# Antibody loops against the active-site face of a thioredoxin

The surface around the catalytic cysteines of thioredoxin poses a mixed chemical problem. Exposed nonpolar residues lie beside backbone groups and charges of both signs, so a binder has to cover the former without stranding the latter. The target here is a thioredoxin from the PACMAD clade of grasses, and the binder is an antibody Fv.

Target: MASEEGQVIACHTKAEFESQMNKAKDAGKLVVIDFTASWCGPCRFIAPVFVELAKKFTNAIFLKVDVDELKEVAAEYKIEAMPSFIFIKNGNKVDTIVGARKEEILAKVEQHAATASA

Starting Fv: VH: QVHLVQSGAEVKEPGSSVTVSCKASGGTFRKDAISWVRQAPGQGLEWMGGIILVFEKITSAQRFQGRVTFTADESTTTVYMDLSSLRSDDTAVYYCARNVNFFGFYPNDDDDDDLNSWGQGTLVTVSS VL: EIVMTQSPATLSLSSGERATLSCRASRSVEPFLAWYQQKPGQAPRLLIYDASNRATGFSARFAGSGSGTEFTLTISSLQSEDSAIYYCQQLFDYHPYTFGQGTKVEIK

Co-folded model of the target and the binder:
Amino acid sequence: MASEEGQVIACHTKAEFESQMNKAKDAGKLVVIDFTASWCGPCRFIAPVFVELAKKFTNAIFLKVDVDELKEVAAEYKIEAMPSFIFIKNGNKVDTIVGARKEEILAKVEQHAATASA
Amino acid sequence: QVHLVQSGAEVKEPGSSVTVSCKASGGTFRKDAISWVRQAPGQGLEWMGGIILVFEKITSAQRFQGRVTFTADESTTTVYMDLSSLRSDDTAVYYCARNVNFFGFYPNDDDDDDLNSWGQGTLVTVSS
Amino acid sequence: EIVMTQSPATLSLSSGERATLSCRASRSVEPFLAWYQQKPGQAPRLLIYDASNRATGFSARFAGSGSGTEFTLTISSLQSEDSAIYYCQQLFDYHPYTFGQGTKVEIK
Repeated sequence: MASEEGQVIACHTKAEFESQMNKAKDAGKLVVIDFTASWCGPCRFIAPVFVELAKKFTNAIFLKVDVDELKEVAAEYKIEAMPSFIFIKNGNKVDTIVGARKEEILAKVEQHAATASA
Repeated sequence: QVHLVQSGAEVKEPGSSVTVSCKASGGTFRKDAISWVRQAPGQGLEWMGGIILVFEKITSAQRFQGRVTFTADESTTTVYMDLSSLRSDDTAVYYCARNVNFFGFYPNDDDDDDLNSWGQGTLVTVSS
Repeated sequence: EIVMTQSPATLSLSSGERATLSCRASRSVEPFLAWYQQKPGQAPRLLIYDASNRATGFSARFAGSGSGTEFTLTISSLQSEDSAIYYCQQLFDYHPYTFGQGTKVEIK
């Protein structure tokens, strides 16, 4: 991927994942991580919503991690159900949503993407 | 096609334990999550919990906490439900079901996997 | 936990009539609602998943609709083989995945 603003970034290796996390931390940006699997129906249901959120909140980084592909990363975040959405600010987890909870995901993105100037 | 075959009926004494087996054939065992649902005579369906094989995660409904557990043996593609401290209101038919409902794993690749992959049921009768 | 409430408890209709079964969730379950058909002495069969997708092996006479908290199963022309108990189940909150209490459909 050449440009990643306004897109969901699929992380296929741990190095790619760590690179994106470091990039977001250095830029002071919110990270929202979608932990998913290709065989997960609720994950497929929510994926278009996540894509639209990435287009709308270009000041945040939206990552997708397949739990079968990146088992070590999924274990690090204690992922035990799918989809799971992890919200990271300044390298720290600030929120978690489990399930395809469309309204809650939107509300949490709005909440955490707000500027710190307030 | 996924087929689920359960162990046979059991008659148990109050206070004892029961193990119901559920052997899966067809499909990919690792992707399966096996749910357990029971139905007392003349009553509705009650979800008990299950095992999510990809995470090796057991989940149980709160009313069964401390009494039920689920295990899996990948070499035999068999899942087990163990229910302890049996009492008369545990008399029911116990079903295992492939967990298309648990993760919403739906056939989107046209292989026509049987979304109705339920075991035949195992009657557990708790006497006295 | 999310409580699923089905109505009516029993639906007694003539062959050929339209049957409408309701399922209400105590809070939003998005479209993650399944319907099951169970005939006496048999395991339940998945009929509808994700509120509106009909499972393989069921006639187009069966249709599911709804989202959020209100869901409907419709049988457009009731036939004798449709006599069964129908259950809804929410698959949104996995702790636990609750069933409705069932609606019995009878042919007069």

All structures and binding outcomes are computational estimates, and none has been measured. Binder residues carry H: or L: for the heavy or light chain and are numbered sequentially along each; target residues have no prefix. Each candidate is built from and compared with the parent, the best design up to that point.

## The loops of both chains

The starting Fv has no reliably modelled position on the target, so its residues have no assignable contacts. The first candidate combines H:F55L and H:K57H in CDR-H2 with L:F32Y in CDR-L1 and L:D93P in CDR-L3. The calculation disfavors it, and its placement is also uncertain.

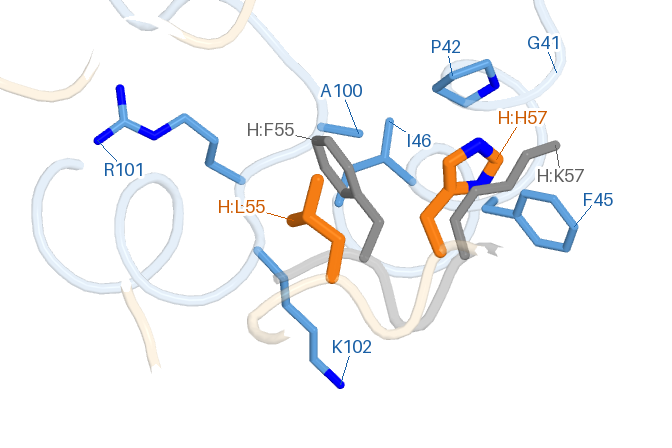
H:F55L and H:K57H near target P42, F45 and R101, with the parent laid onto the new pose, old side chains in gray, new ones in orange and target residues in blue. Only one of the repeated predictions is pictured each time, with dashes for its possible hydrogen bonds; some don't hold up in repeat predictions, and the text doesn't count them.

H:N108K adds a positive charge to CDR-H3, while L:F92Q makes an aromatic CDR-L3 position polar. Predicted affinity falls, with no dependable structure to explain why.

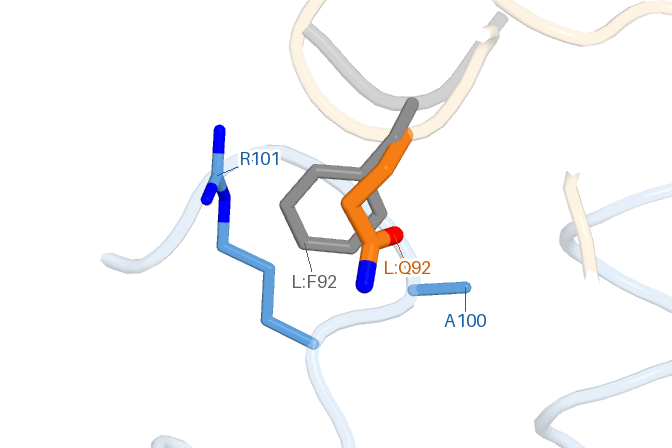
L:F92Q with target A100 and R101.

Next, H:F103Y adds a hydroxyl in CDR-H3 and L:D93I removes a charge. This candidate is expected to be a weaker binder, and its position stays unresolved.

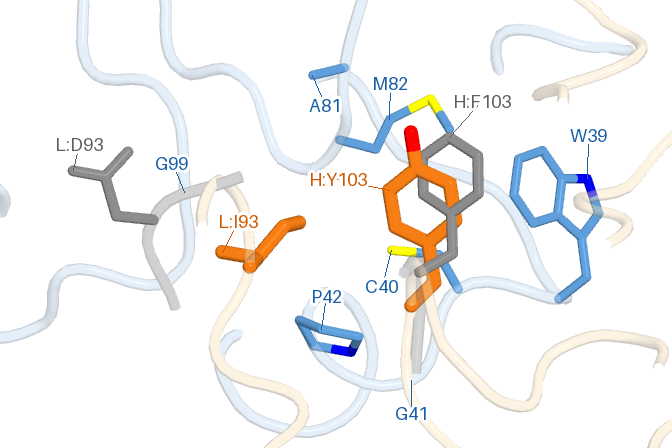
H:F103Y and L:D93I with target residues including W39, P42 and M82.

In the light chain alone, L:P31D introduces an acid into CDR-L1 and L:Y94F removes a hydroxyl from CDR-L3. Predicted affinity decreases, again without trustworthy contacts.

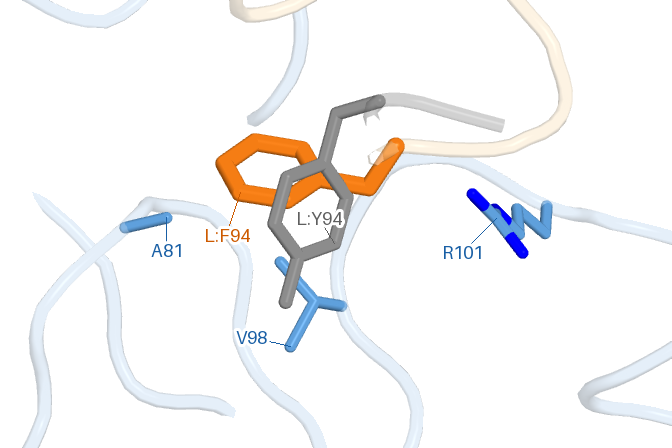
L:Y94F with target A81, V98 and R101, the parent laid onto the new pose.

H:K31N neutralizes a CDR-H1 lysine, and L:D93E lengthens an acid by one carbon. The pair is disfavored by the calculation, and no clear binding mode emerges.

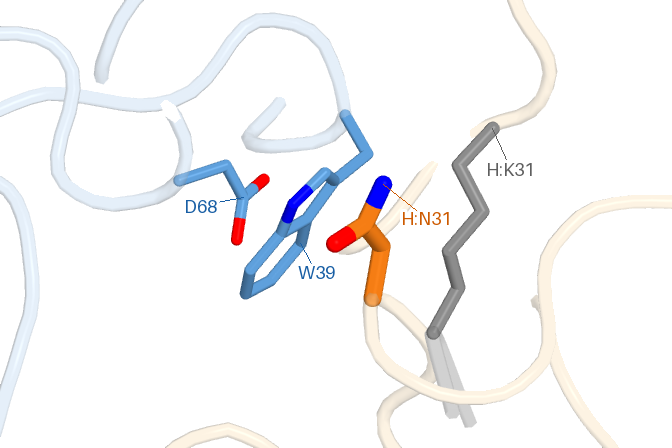
H:K31N with target W39 and D68.

L:F32L and L:Y94K remove two aromatic rings from the light chain. Predicted affinity drops and the complex remains ill-defined. The starting Fv is still the parent.

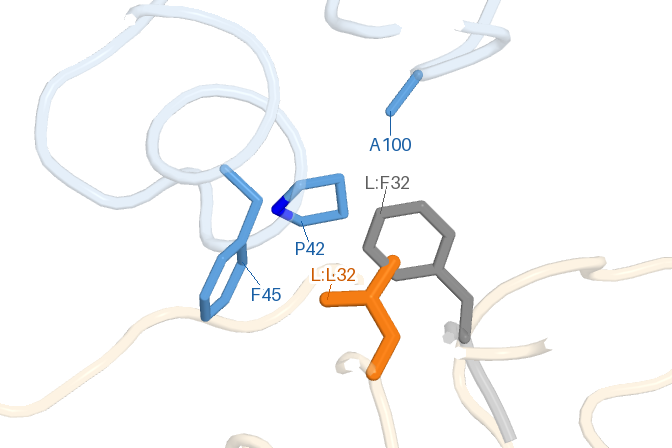
L:F32L with target P42, F45 and A100.

## CDR-H3 and CDR-L3

H:F103Q, H:Y106D and H:P107D make CDR-H3 more polar and are accompanied by L:D93E; none of the old residues has a defined contact. Predicted affinity rises sharply, and all four are carried forward.

The Fv now adopts a credible pose. H:Q103 forms a backbone-to-backbone hydrogen bond with W39, and L:E93 a salt bridge with R101. H:D106 and H:D107 make no persistent contact, so any contribution may come through loop shape. No single replacement can be credited, although L:D93E was not enough when paired with H:K31N.

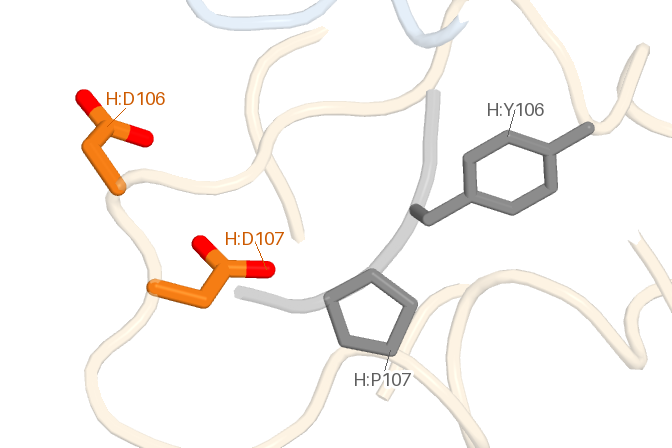
H:Y106D and H:P107D, with the parent laid onto the new pose and no target residue near enough to draw.

## The heavy chain around W39 and M82

The next candidate carries H:F55L and H:F102Y. In the parent, H:F55 rests against V67, I79, E80, A81 and M82, and H:F102 against W39, C40 and M82. The calculation favors this pair, and it becomes the parent.

H:L55 covers the same patch, although the nearby salt bridge from H:K57 to E80 is lost. H:Y102 keeps its packing and adds a hydrogen bond to the M82 backbone. That bond plausibly explains the gain, since tyrosine can satisfy a polar group while covering nonpolar surface, but the two replacements are not separated.

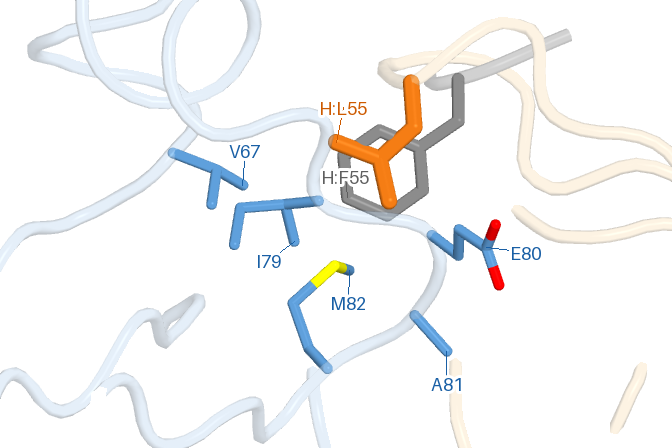
H:F55L with target V67, I79, E80, A81 and M82.

H:K31Y, H:Q103I, H:D106Q and H:D111Y come next. H:K31 lies against W39 and D68, H:Q103 grazes W39, H:D106 grazes S38 and W39, and H:D111 has no stable contact. The candidate is expected to be a much weaker binder and can no longer be placed reliably. Losing the lysine beside acidic D68 may matter, as may three simultaneous changes to CDR-H3.

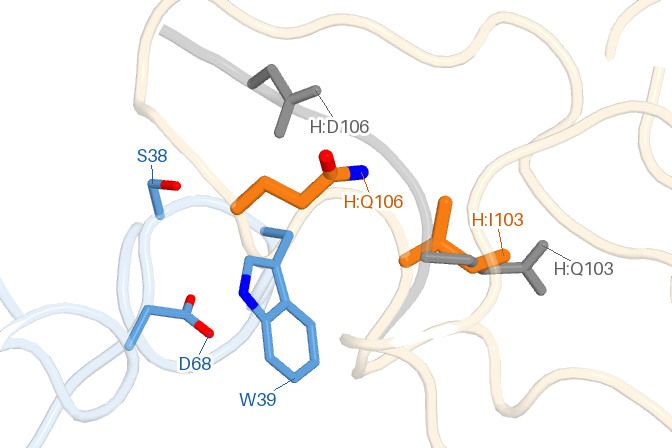
H:D106Q and H:Q103I with target S38, W39 and D68, the candidate laid onto the parent's pose.

H:D32L and H:E56G remove two acids, the first only brushing W39 and the second having no lasting contact. Predicted affinity is essentially unchanged, so the parent stays. Neither new residue engages the target. H:R30 gains a salt bridge with D68 and H:V54 gains packing on V67 and M82, yet these contacts bring no net predicted benefit.

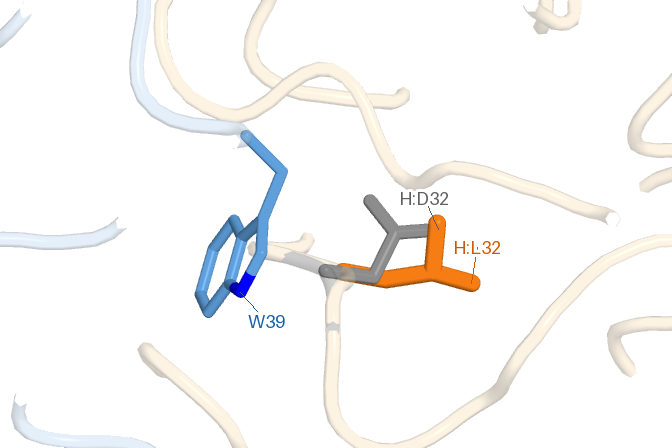
H:D32L with target W39.

## CDR-H2 and the flanking loops

H:L55S shrinks the side chain covering V67 and I79 through M82, while L:Y94R replaces a ring that lies against V98. The calculation strongly disfavors the candidate, which has no well-defined pose. Serine is probably too small and polar for its patch, and arginine puts a charge where a ring met nonpolar surface. Either could be responsible.

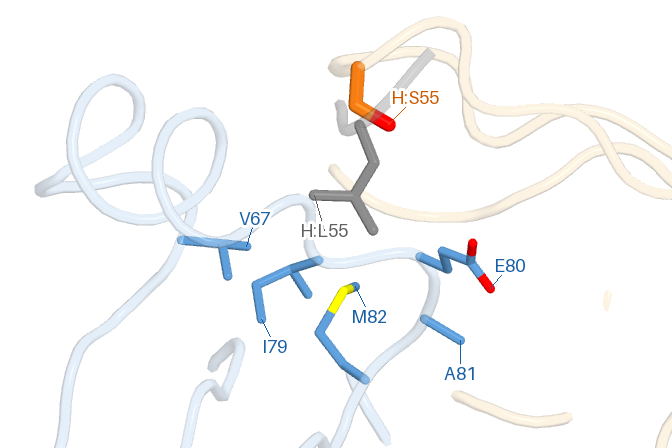
H:L55S with target V67 and I79 through M82, the candidate laid onto the parent's pose.

H:R30K alters a residue close to the like charge of K71, and H:L55Y puts a phenol on the patch that leucine covers. Predicted affinity falls steeply. The Fv takes a different pose, in which neither new residue holds a contact. Phenylalanine has already fitted at H:55, so the hydroxyl is a likelier difficulty than the ring, though the lysine may contribute.

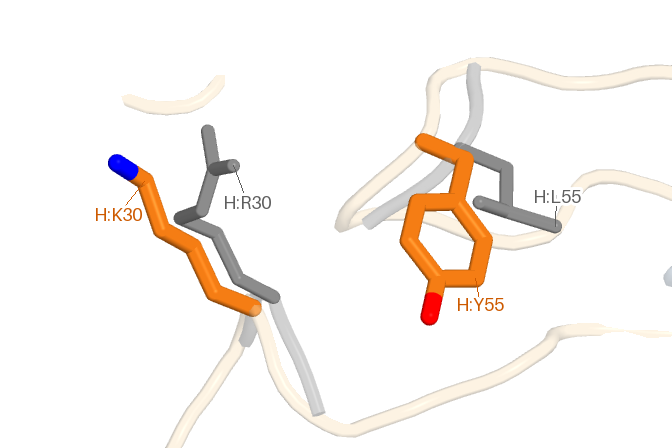
H:L55Y and H:R30K, with the parent laid onto the new pose and no target residue near enough to draw.

Another candidate combines H:R30F, near K71, and H:L55E, on the same patch, with H:F105L and L:F32L. In the parent, H:F105 leans on R44, and L:F32 on P42, F45 and A100. Predicted affinity decreases greatly.

The pose shifts: H:E55 hydrogen-bonds to S38, H:F30 finds no steady partner, H:L105 scarcely reaches R44, and L:L32 sits on G41 and P42. An acid probably suits a largely nonpolar patch beside E80 poorly, and both leucines offer less surface than the rings they replace.

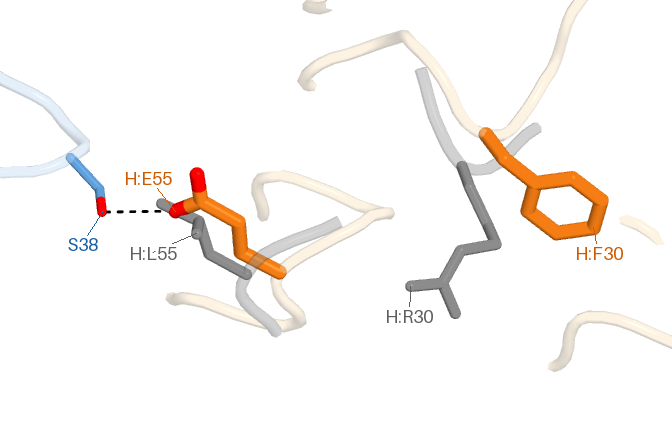
H:L55E and H:R30F with target S38, the parent laid onto the new pose.

H:L55F returns phenylalanine to that patch, together with H:Y102K, H:F105L and H:D111N. The old H:Y102 covers W39, C40 and M82 and bonds to the M82 backbone, H:F105 meets R44, and H:D111 has no regular partner. A far weaker binder is expected, and its placement is uncertain. H:Y102K is the leading suspect because it exchanges a well-packed ring for a flexible charge, but it is not tested alone.

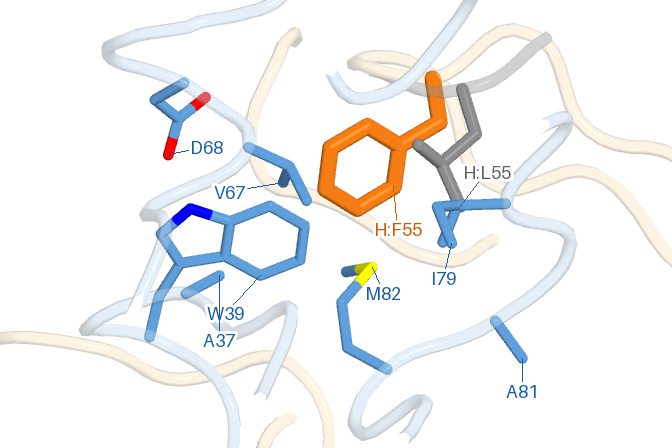
H:L55F with target residues including W39, V67, I79 and M82, the candidate laid onto the parent's pose.

H:D32L, at the edge of W39, is then paired with H:L55F on the patch formed by V67 and I79 through M82. Predicted affinity increases, and both replacements are kept.

H:F55 contacts the same five residues as leucine did, and H:L32 has no consistent contact. Elsewhere, H:R30 pairs with D68, H:K57 regains its salt bridge with E80, and H:Q103 hydrogen-bonds to R44, while H:Y102 loses contact with C40. The larger ring may position CDR-H2 better, and removing the acid may help H:R30 reach D68, a bridge seen in both H:D32L candidates. Their individual shares remain unresolved.

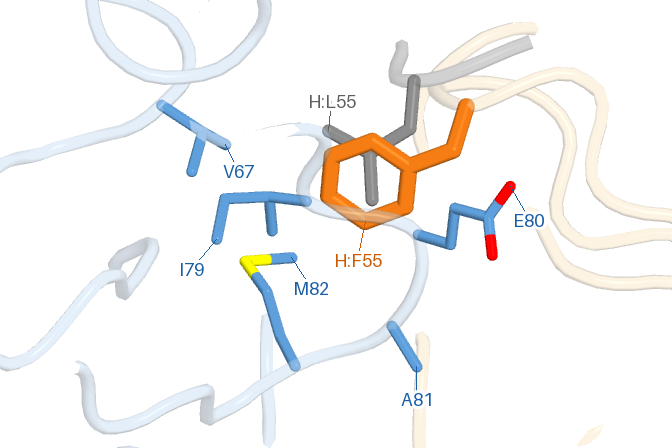
H:L55F with target V67, I79, E80, A81 and M82.

## The interface as a whole

This last candidate is the best overall, with a confidently modelled interface and a predicted affinity far above that of the start. It differs from the starting Fv by H:D32L, H:F102Y, H:F103Q, H:Y106D, H:P107D and L:D93E.

Final Fv: VH: QVHLVQSGAEVKEPGSSVTVSCKASGGTFRKLAISWVRQAPGQGLEWMGGIILVFEKITSAQRFQGRVTFTADESTTTVYMDLSSLRSDDTAVYYCARNVNYQGFDDNDDDDDDLNSWGQGTLVTVSS VL: EIVMTQSPATLSLSSGERATLSCRASRSVEPFLAWYQQKPGQAPRLLIYDASNRATGFSARFAGSGSGTEFTLTISSLQSEDSAIYYCQQLFEYHPYTFGQGTKVEIK

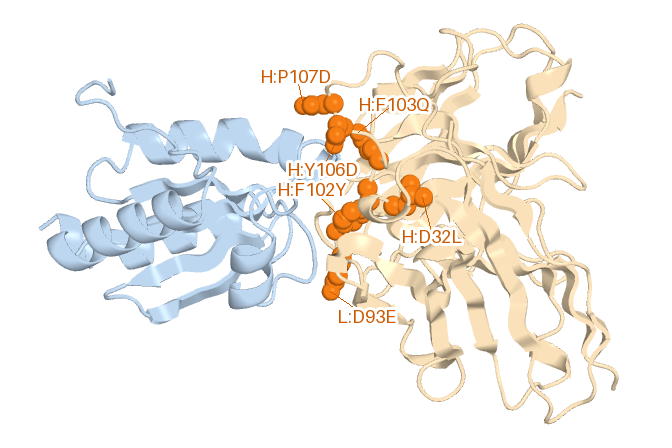
The final complex, with the target in pale blue, the binder in pale orange and side chains that differ from the start as orange spheres.

The predictions favor a nonpolar core bordered by complementary charges. H:55 suits phenylalanine or leucine over V67 and I79 through M82. H:102 suits an aromatic ring on W39 and M82, preferably tyrosine with its bond to the M82 backbone. H:N101 and H:Q103 pair their backbones with G41 and W39, in a loop favored with acids at H:106 and H:107.

At the rim, basic H:R30 and H:K31 meet D68, and H:K57 meets E80. The light chain supplies rings: L:P31 on F45, L:F32 on P42, F45 and A100, L:F92 on R101, and L:Y94 on A81. The L:E93 salt bridge with R101 is not among the final contacts.

The calculations argue against serine, glutamate or tyrosine at H:55, lysine at H:102, and loss of the light-chain aromatics. Each was tested only alongside other replacements, so these cautions are inferences from combinations.